User: The target is ribonuclease PH: MSWQRPDNRTAAQLRPVSFERHFTRYAPGSVLVKFGHTHVLCTASVAEEVPPFLQNTGQGWLTAEYRMLPGATQQRQPREMLKLSGRTAEIQRLIGRSLRAALDFRKLGSRTITVDADVLQADGGTRTAAITGGYVALHDAITWLYKQGALDPAQGSPLRQQVAALSVGIVQGEVLVDLCYEEDSQAEVDMNIVMNEQGSFIEIQGTAEAACFSRPQLLQMLEMAQAGIQELLQAQRQALNLER

The starting minibinder is: SEALFRFLEDSDDDDEPKFVKLVIEFNDDNVTVHAYVSFDDDPDDFKEQTITMSYDEFQEALRNGKFTFKF

Predicted structure:
Amino acid sequence: MSWQRPDNRTAAQLRPVSFERHFTRYAPGSVLVKFGHTHVLCTASVAEEVPPFLQNTGQGWLTAEYRMLPGATQQRQPREMLKLSGRTAEIQRLIGRSLRAALDFRKLGSRTITVDADVLQADGGTRTAAITGGYVALHDAITWLYKQGALDPAQGSPLRQQVAALSVGIVQGEVLVDLCYEEDSQAEVDMNIVMNEQGSFIEIQGTAEAACFSRPQLLQMLEMAQAGIQELLQAQRQALNLER
Amino acid sequence: SEALFRFLEDSDDDDEPKFVKLVIEFNDDNVTVHAYVSFDDDPDDFKEQTITMSYDEFQEALRNGKFTFKF
């Protein structure tokens, strides 16, 4: 009630979501995802090899990398070159774990998909946009593998399920979904929630900097995040021209 | 020493370490919980502890409103 959202959204309202597919020429999956003013370029590249621990298993793999352009924020940020910050490393692990939940690696075969998430504009929710757009890029990379004759249509798709992610937080006592940067910077509680299309959780990340929150607030955050993620899943299906 | 996870229920113990973040990973057969806590006021000096539990144990932890970590 007391918090006026900077863009006049209601508490449960997502920022405008869009996916521009086939954004670059070379990567089999290439998607510019937008959550309002947060813009992330997600590419999915395919290598016909796997890490040593998977050699001769018949299983594939997926890994993720995450970087922010120096000009993605109002003040320029230096490129991370030799050693990743803890934050960047955590975000890469989150994206990788989240997108691996979308795949059946035996059906993928002995190949590795790398999803690169490059933040062009950062206005909060870059990791959730990267996961949500990364899935669309992953889907396009799988489609490309079929077109190359690399996957057998009779074996069923290596894509088990859709995956999407959304932020939720508490700002001045109000539960809000899809926090922009201003809201994220003031949030008393901040959570990132990753779910599949069946409404099951894949991962919950939460921080509490100054205050506890009640069990009713937790349930409200989870309910509102689930509803928002269903909207993101529908937006993915629309972008990919999939039937419901 | 133990750190109580607070975001599921209120804590009245002022001597508890400050909670930095919690990550809950839902796997096919189990749940992995990572807790990051600070025992002093340095936000860059924290300890990590990890617990892997069954889904039944996770549901019990949620009913109790806490996860117990030893540091």
């Amino acid at each position: 009630m007391s918090w006026q959202r900077p863009d006049n959204r209601t508490a449960a309202q997502l920022r405008p979501v869009s996916f521009e597919r086939h954004f670059t020429r070379y990567a089999p999956g290439s998607v510019l995802v937008k959550f309002g003013h947060t813009h992330v370029l997600c590419t999915a590249s395919v290598a016909e090899e796997v890490p040593p621990f998977l050699q001769n298993t018949g299983q594939g793999w997926l890994t993720a990398e995450y970087r922010m352009l120096p000009g993605a924020t109002q003040q320029r940020q230096p490129r991370e070159m030799l050693k990743l910050s803890g934050r960047t490393a955590e975000i890469q692990r989150l994206i990788g774990r989240s997108l691996r939940a979308a795949l059946d690696f035996r059906k993928l075969g002995s190949r590795t998909i790398t999803v690169d998430a490059d933040v062009l504009q950062a206005d909060g929710g870059t990791r959730t946009a990267a996961i949500t757009g990364g899935y669309v890029a992953l889907h396009d990379a799988i489609t490309w593998l079929y077109k190359q004759g690399a996957l057998d249509p009779a074996q069923g798709s290596p894509l088990r399920q859709q995956v999407a992610a959304l932020s939720v937080g508490i700002v001045q006592g109000e539960v809000l979904v899809d926090l922009c940067y201003e809201e994220d910077s003031q949030a008393e509680v901040d959570m990132n929630i990753v779910m599949n299309e069946q409404g099951s959780f894949i991962e919950i990340q939460g921080t509490a900097e100054a205050a506890c929150f009640s069990r009713p607030q937790l349930l409200q955050m989870l309910e509102m995040a689930q509803a928002g993620i269903q909207e993101l899943l529908q937006a993915q299906r629309q972008a990919l021209n999939l039937e419901r | 020493s133990e750190a109580l996870f607070r975001f599921l229920e209120d804590s009245d113990d002022d001597d508890e370490p400050k909670f930095v973040k919690l990550v809950i990973e839902f796997n096919d057969d189990n749940v992995t919980v990572h807790a990051y806590v600070s025992f002093d006021d340095d936000p860059d000096d924290f300890k990590e502890q990890t617990i892997t539990m069954s889904y039944d144990e996770f549901q019990e932890a949620l009913r109790n409103g806490k996860f117990t970590f030893k540091f």

Reply: All structures and outcomes here are computed predictions, with no binding measured.

User: Would Phe19→His in the binder make the complex more or less stable?

Reply: More stable, by prediction, so this mutant becomes the parent for further mutations. Either ring, on the binder's second strand, only grazes target Ala208, and binder Lys21 loses its salt bridge to target Glu90. These contacts don't explain the gain.

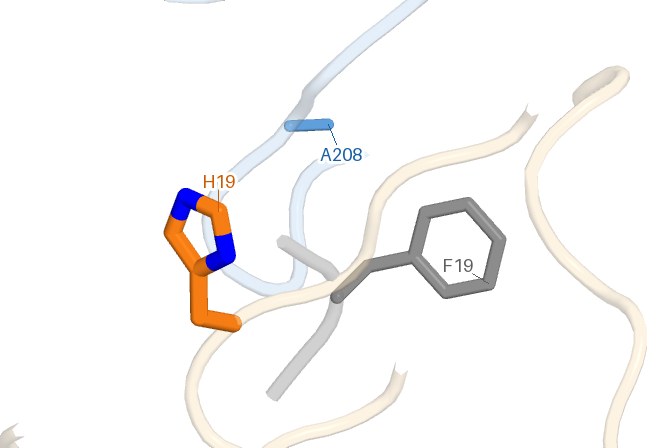
Phe19→His near target Ala208, with the old binder laid onto the new pose, the old side chain gray, the new one orange and target residues blue. In every panel, a dashed line is a polar contact in that particular model; a bond that most other predictions lack is treated as absent in the text.

User: Is a mutant with Glu2→Asp, Ala3→Tyr and Ser11→Asp going to bind worse?

Reply: No, it is predicted to bind better, and all three loop mutations carry forward. Binder Glu2 only brushes target Phe213, whereas Asp2 makes a backbone hydrogen bond with target Arg215. Binder position 3 trades packing against target Cys212 for a light touch on Phe213, and position 11 has no lasting contact either way. The new bond may help, but no mutation is isolated.

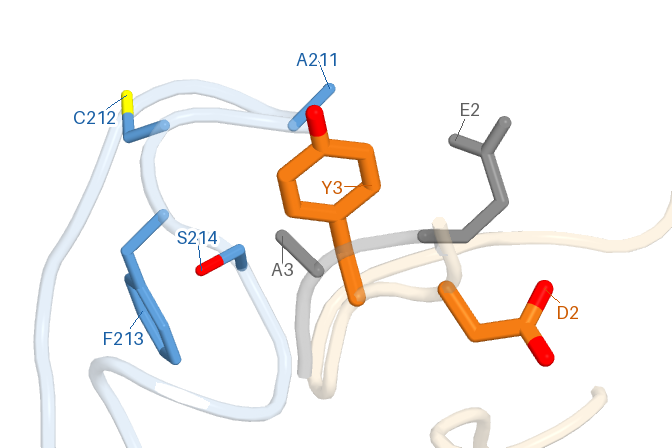
Ala3→Tyr and Glu2→Asp beside target Ala211, Cys212, Phe213 and Ser214.

User: Can Phe26→Met be regarded as beneficial?

Reply: No, it is predicted to be highly detrimental, and the parent stays. Binder Phe26, on the second strand, rests against target Phe201, Ile202, Glu203 and Ile204, and its backbone bonds to Ile202 and Arg97. With methionine, the binder cannot be placed reliably. This largely hydrophobic patch probably suits a broad, rigid ring better than a flexible chain.

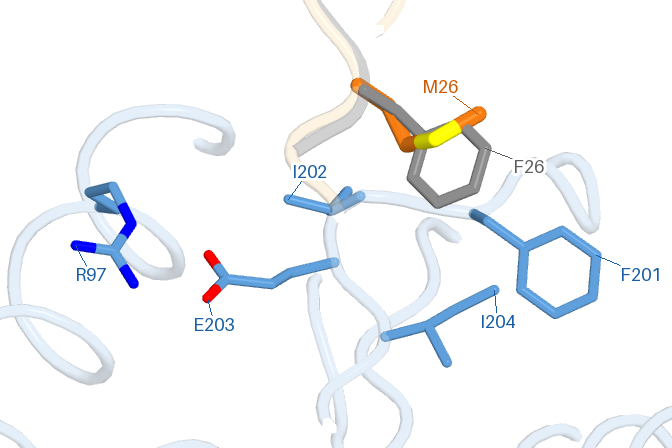
Phe26→Met with target Arg97 and Phe201 through Ile204.

User: Evaluate Arg63→Lys: better binder, worse or equivalent?

Reply: A better binder in the predictions, and the new parent. In the binder's helix, Arg63 bonds through its backbone to target Arg215, which Lys63 only skims. Elsewhere, binder Asp2 gains a salt bridge to that arginine, and binder Leu22 and Leu62 settle against target Phe213 and Leu219, respectively. Binder Leu4 and Phe26 lose their respective packing with target Phe213 and Glu203. The benefit may come from this resettling.

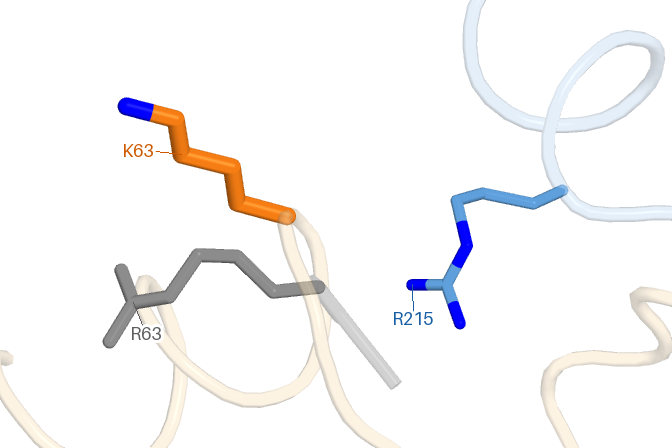
Arg63→Lys beside target Arg215.

User: Is Pro17→Ala bad news for binding?

Reply: Yes, very bad news for predicted binding, so the parent stands. Both residues, in a binder loop, scarcely reach target Ala210. Farther off, binder Asp2 loses its backbone bond and salt bridge to target Arg215, and binder Tyr3 leaves target Ser214, while binder Lys21 regains its bridge to target Glu90. The harm appears indirect.

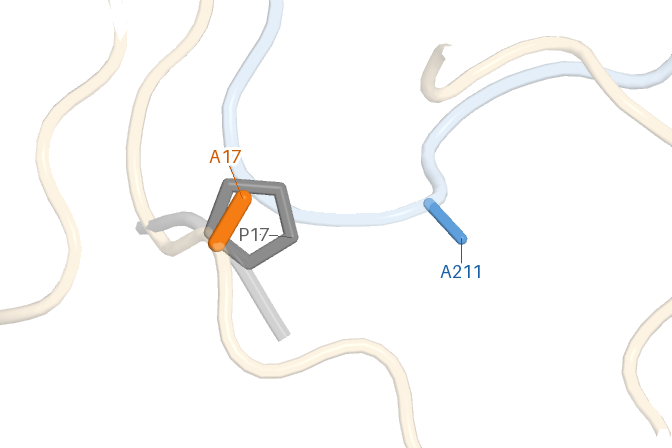
Pro17→Ala near target Ala211.

User: With Leu4→Gln, Val20→Tyr, Ile24→Lys and Asn64→Asp, would the complex be more or less stable?

Reply: Far less stable, as modelled, and the set is dropped. In the parent, binder Leu4 lies against target Arg215 and Leu218, and binder Asn64 grazes that arginine. Binder Val20 and Ile24 pair backbones with target Ala208 and Ile204, respectively, and the isoleucines also pack together. The mutant has no dependable pose. A charged lysine against target Ile204 is a plausible cause, but any of the four could contribute.

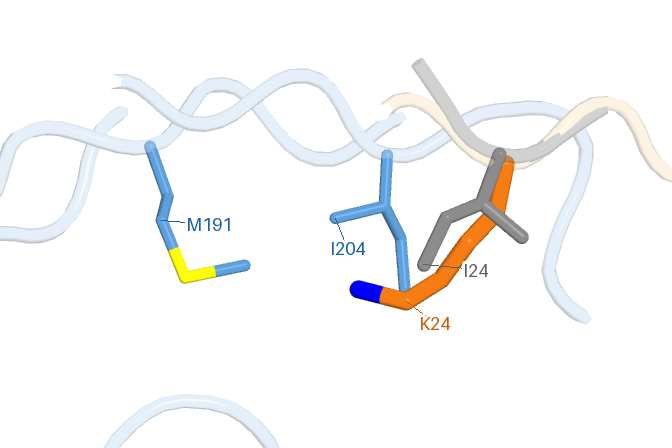
Ile24→Lys near target Met191 and Ile204, with the mutant laid onto the parent's pose.

User: Is the Phe7→Tyr mutant going to bind worse?

Reply: Yes, much worse by prediction, so Phe7 stays. On the binder's first strand, it packs against target Cys212, while tyrosine holds no steady contact. The salt bridge from binder Asp2 to target Arg215 also disappears, among other shifts. The added hydroxyl may be hard to accommodate at this nonpolar contact.

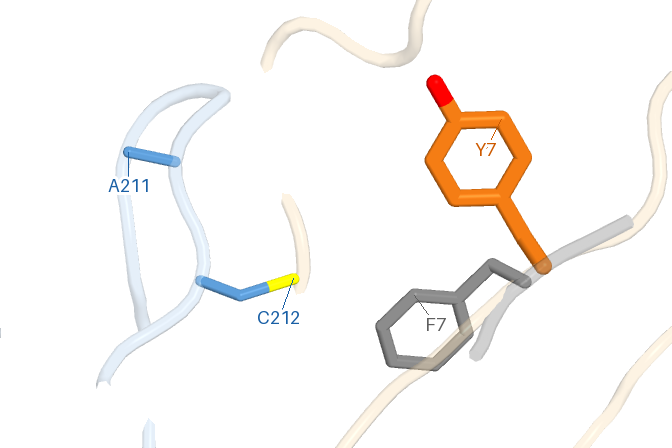
Phe7→Tyr beside target Ala211 and Cys212.

User: Are Pro17→Ala, Glu25→Arg, Asn27→Tyr and Tyr55→His beneficial together?

Reply: Yes, they are predicted to be beneficial, and all four enter the parent. On the binder's second strand, Glu25 forms a salt bridge with target Arg93 but sits near the negative Glu203. Arg25 bridges to that glutamate instead, although it lies near the positive target Arg97. Binder Tyr27 gives up Asn27's hydrogen bond to that same arginine, position 55 stays off the interface, and Ala17 still just brushes target Ala210.

The charge reversal is a likely contributor, though this mutant doesn't isolate it. Pro17→Ala, damaging alone, is tolerated or outweighed in this company.

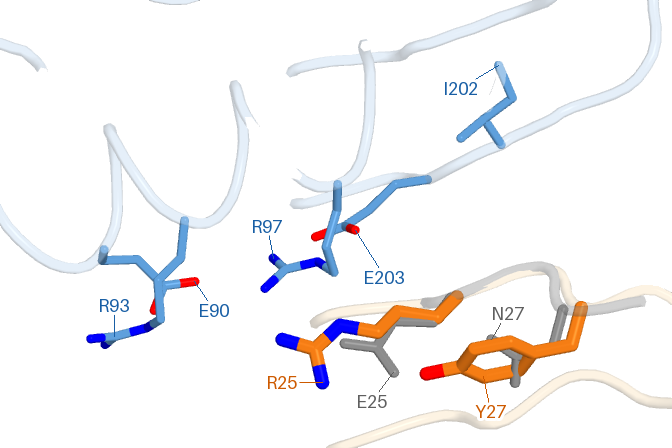
Glu25→Arg and Asn27→Tyr with target Glu90, Arg93, Arg97, Ile202 and Glu203.

User: Does Tyr3→Ile give a better, worse or equivalent binder?

Reply: A worse binder, as computed, so it is not kept. In this parent, binder Tyr3 lies across target Cys212, Phe213 and Ser214, whereas isoleucine only skims Phe213 and Arg215. Binder Phe5 and Phe7 also come away from target Cys212. A long, flat side chain probably covers this loop better than a short, branched one.

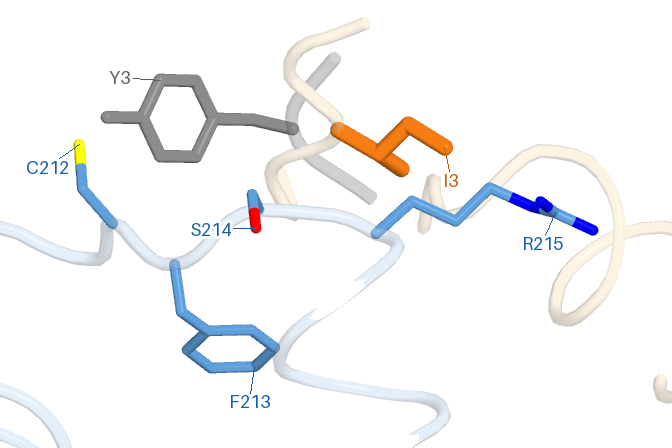
Tyr3→Ile beside target Cys212 through Arg215.

User: Are Asp15→Ala, Asp40→Thr and Gln59→Asp bad news?

Reply: Neither good nor bad in the predictions, and the parent is unchanged. These binder positions, two in loops and one in the helix, make no lasting target contact before or after. Binder Phe5 gains packing against target Leu218, without evident benefit.

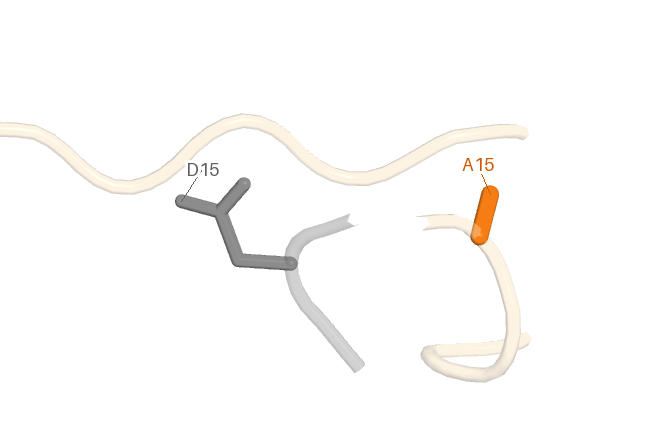
Asp15→Ala, with the old binder laid onto the new pose and no target residue close enough to draw.

User: Would Asn30→Asp make the complex more or less stable?

Reply: About equally stable, by prediction, and it is not adopted. Neither residue in this binder loop engages the target. Binder Tyr3 picks up target Ala211, while binder Tyr3, Phe5 and Phe7 all lose target Cys212, suggesting that packing on this cysteine is not decisive by itself.

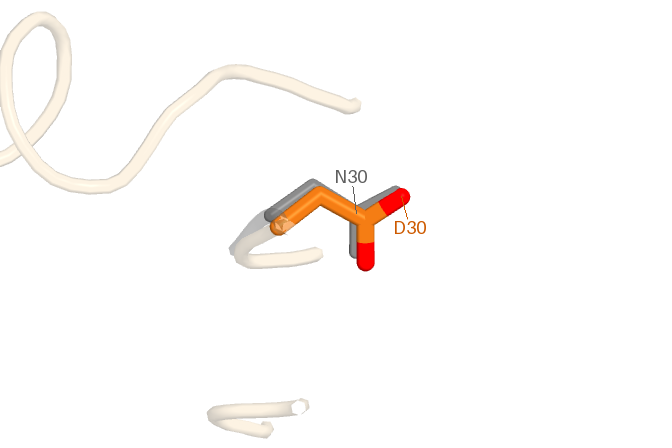
Asn30→Asp, with no target residue near enough to show.

User: Will a mutant with Tyr3→Thr, Ala17→Leu, Lys21→Asn and Leu22→Asn bind worse?

Reply: Yes, it is expected to bind far worse and is discarded. In the parent, binder Tyr3 covers the target loop around Phe213, and binder Ala17 grazes target Ala210. Binder Lys21 rests on target Thr207, and binder Leu22 pairs backbones with target Gly206. No trustworthy pose emerges for the mutant. Asparagine is a poor strand former and may weaken the pairing, but the four effects can't be separated.

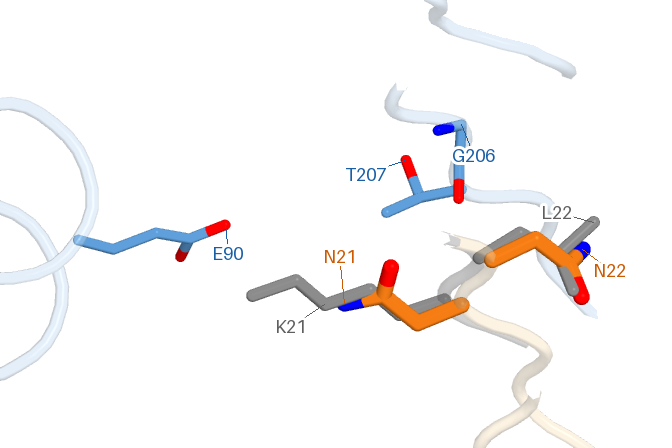
Leu22→Asn and Lys21→Asn with target Glu90, Gly206 and Thr207.

User: Can Phe26→Ser, Ala61→Ser, Lys63→Gln and Asn64→Ser be considered beneficial?

Reply: No, they are modelled as strongly detrimental, and none is kept. Binder Ser26 retains the backbone bond to target Ile202 and packs against Phe201 and Ile202, but no longer reaches Ile204. In the binder's helix, position 61 loses a backbone bond to target Arg215, position 63 gains one, and position 64 still hardly touches it. Binder Asp2 also loses its hold on that arginine. Removing the ring is a reasonable suspect given Phe26→Met, though it isn't isolated here.

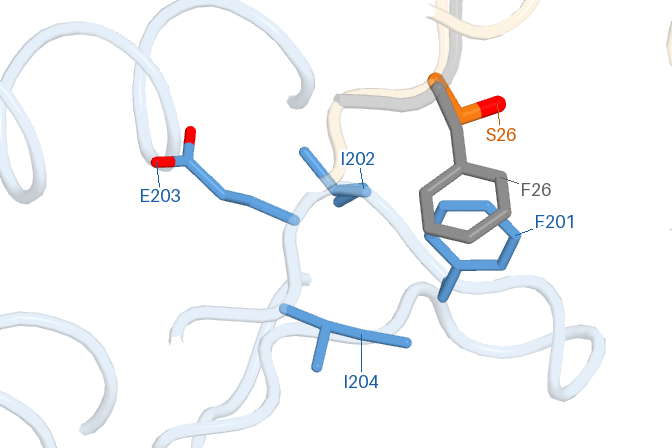
Phe26→Ser beside target Phe201 through Ile204.

User: Evaluate Arg25→Asp: better, worse or equivalent?

Reply: A worse binder by prediction, so Arg25 remains. Aspartate swaps the salt bridge with target Glu203 for one with target Arg97 and puts a negative charge beside that glutamate. New contacts from binder Phe26 and Tyr27 to target Arg97 don't compensate, and packing on target Cys212 and Phe213 thins. Together with the set containing Glu25→Arg, this suggests that complementing target Glu203 matters more than pairing with the nearby arginines.

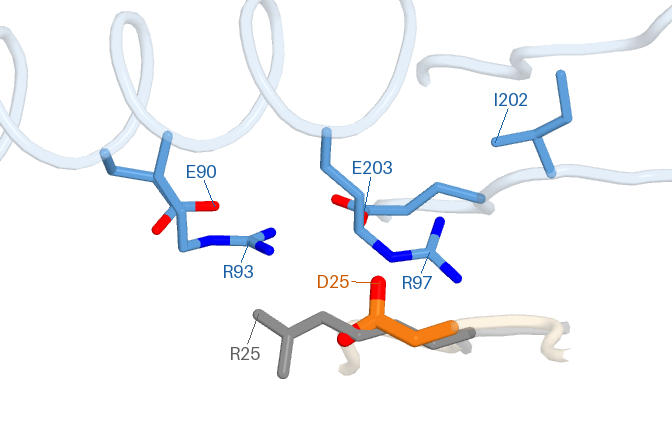
Arg25→Asp with target Glu90, Arg93, Arg97, Ile202 and Glu203.

User: Is Ile24→Asn bad news for binding?

Reply: Yes, predicted binding suffers greatly, and the parent stays. Binder Asn24 keeps the backbone pairing with target Ile204 and adds a side-chain hydrogen bond to its backbone, but the hydrophobic packing is gone. Binder Asp2 also loses its salt bridge to target Arg215. Consistent with the set containing Ile24→Lys, this position seems to need a nonpolar side chain.

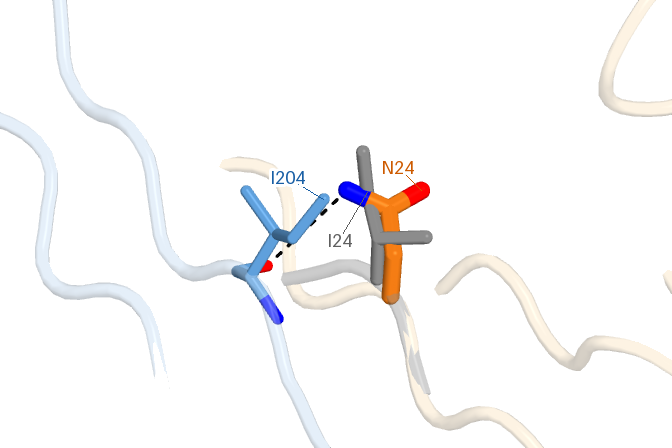
Ile24→Asn beside target Ile204.

User: Which design is best overall, and what does this target want?

Reply: The best is the current parent, predicted to bind far better than the start. It carries Glu2→Asp, Ala3→Tyr, Ser11→Asp, Pro17→Ala, Phe19→His, Glu25→Arg, Asn27→Tyr, Tyr55→His and Arg63→Lys.

Its sequence is: SDYLFRFLEDDDDDDEAKHVKLVIRFYDDNVTVHAYVSFDDDPDDFKEQTITMSHDEFQEALKNGKFTFKF

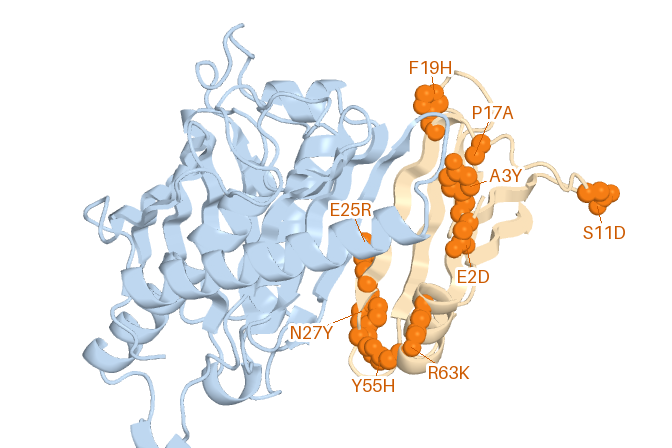
The final complex, with the target pale blue, the binder pale orange and side chains that differ from the start as orange spheres.

The predictions favor a binder strand whose residues 18, 20, 22, 24 and 26 pair backbones with the target from Ala210 back to Ile202. On that strand, they favor nonpolar Ile24 and aromatic Phe26 against the patch around target Ile204, and positive Arg25 beside target Glu203.

Around target Arg215, they favor acidic binder Asp2, with aromatic Tyr3 and Phe7 on the neighboring target loop. In the binder's helix, lysine is preferred to arginine at 63, and Leu62 meets target Leu218, Leu219 and Leu222, though it is never varied. The predictions disfavor polar residues at binder position 24, an acid at 25, loss of the ring at 3 or 26, and tyrosine at 7.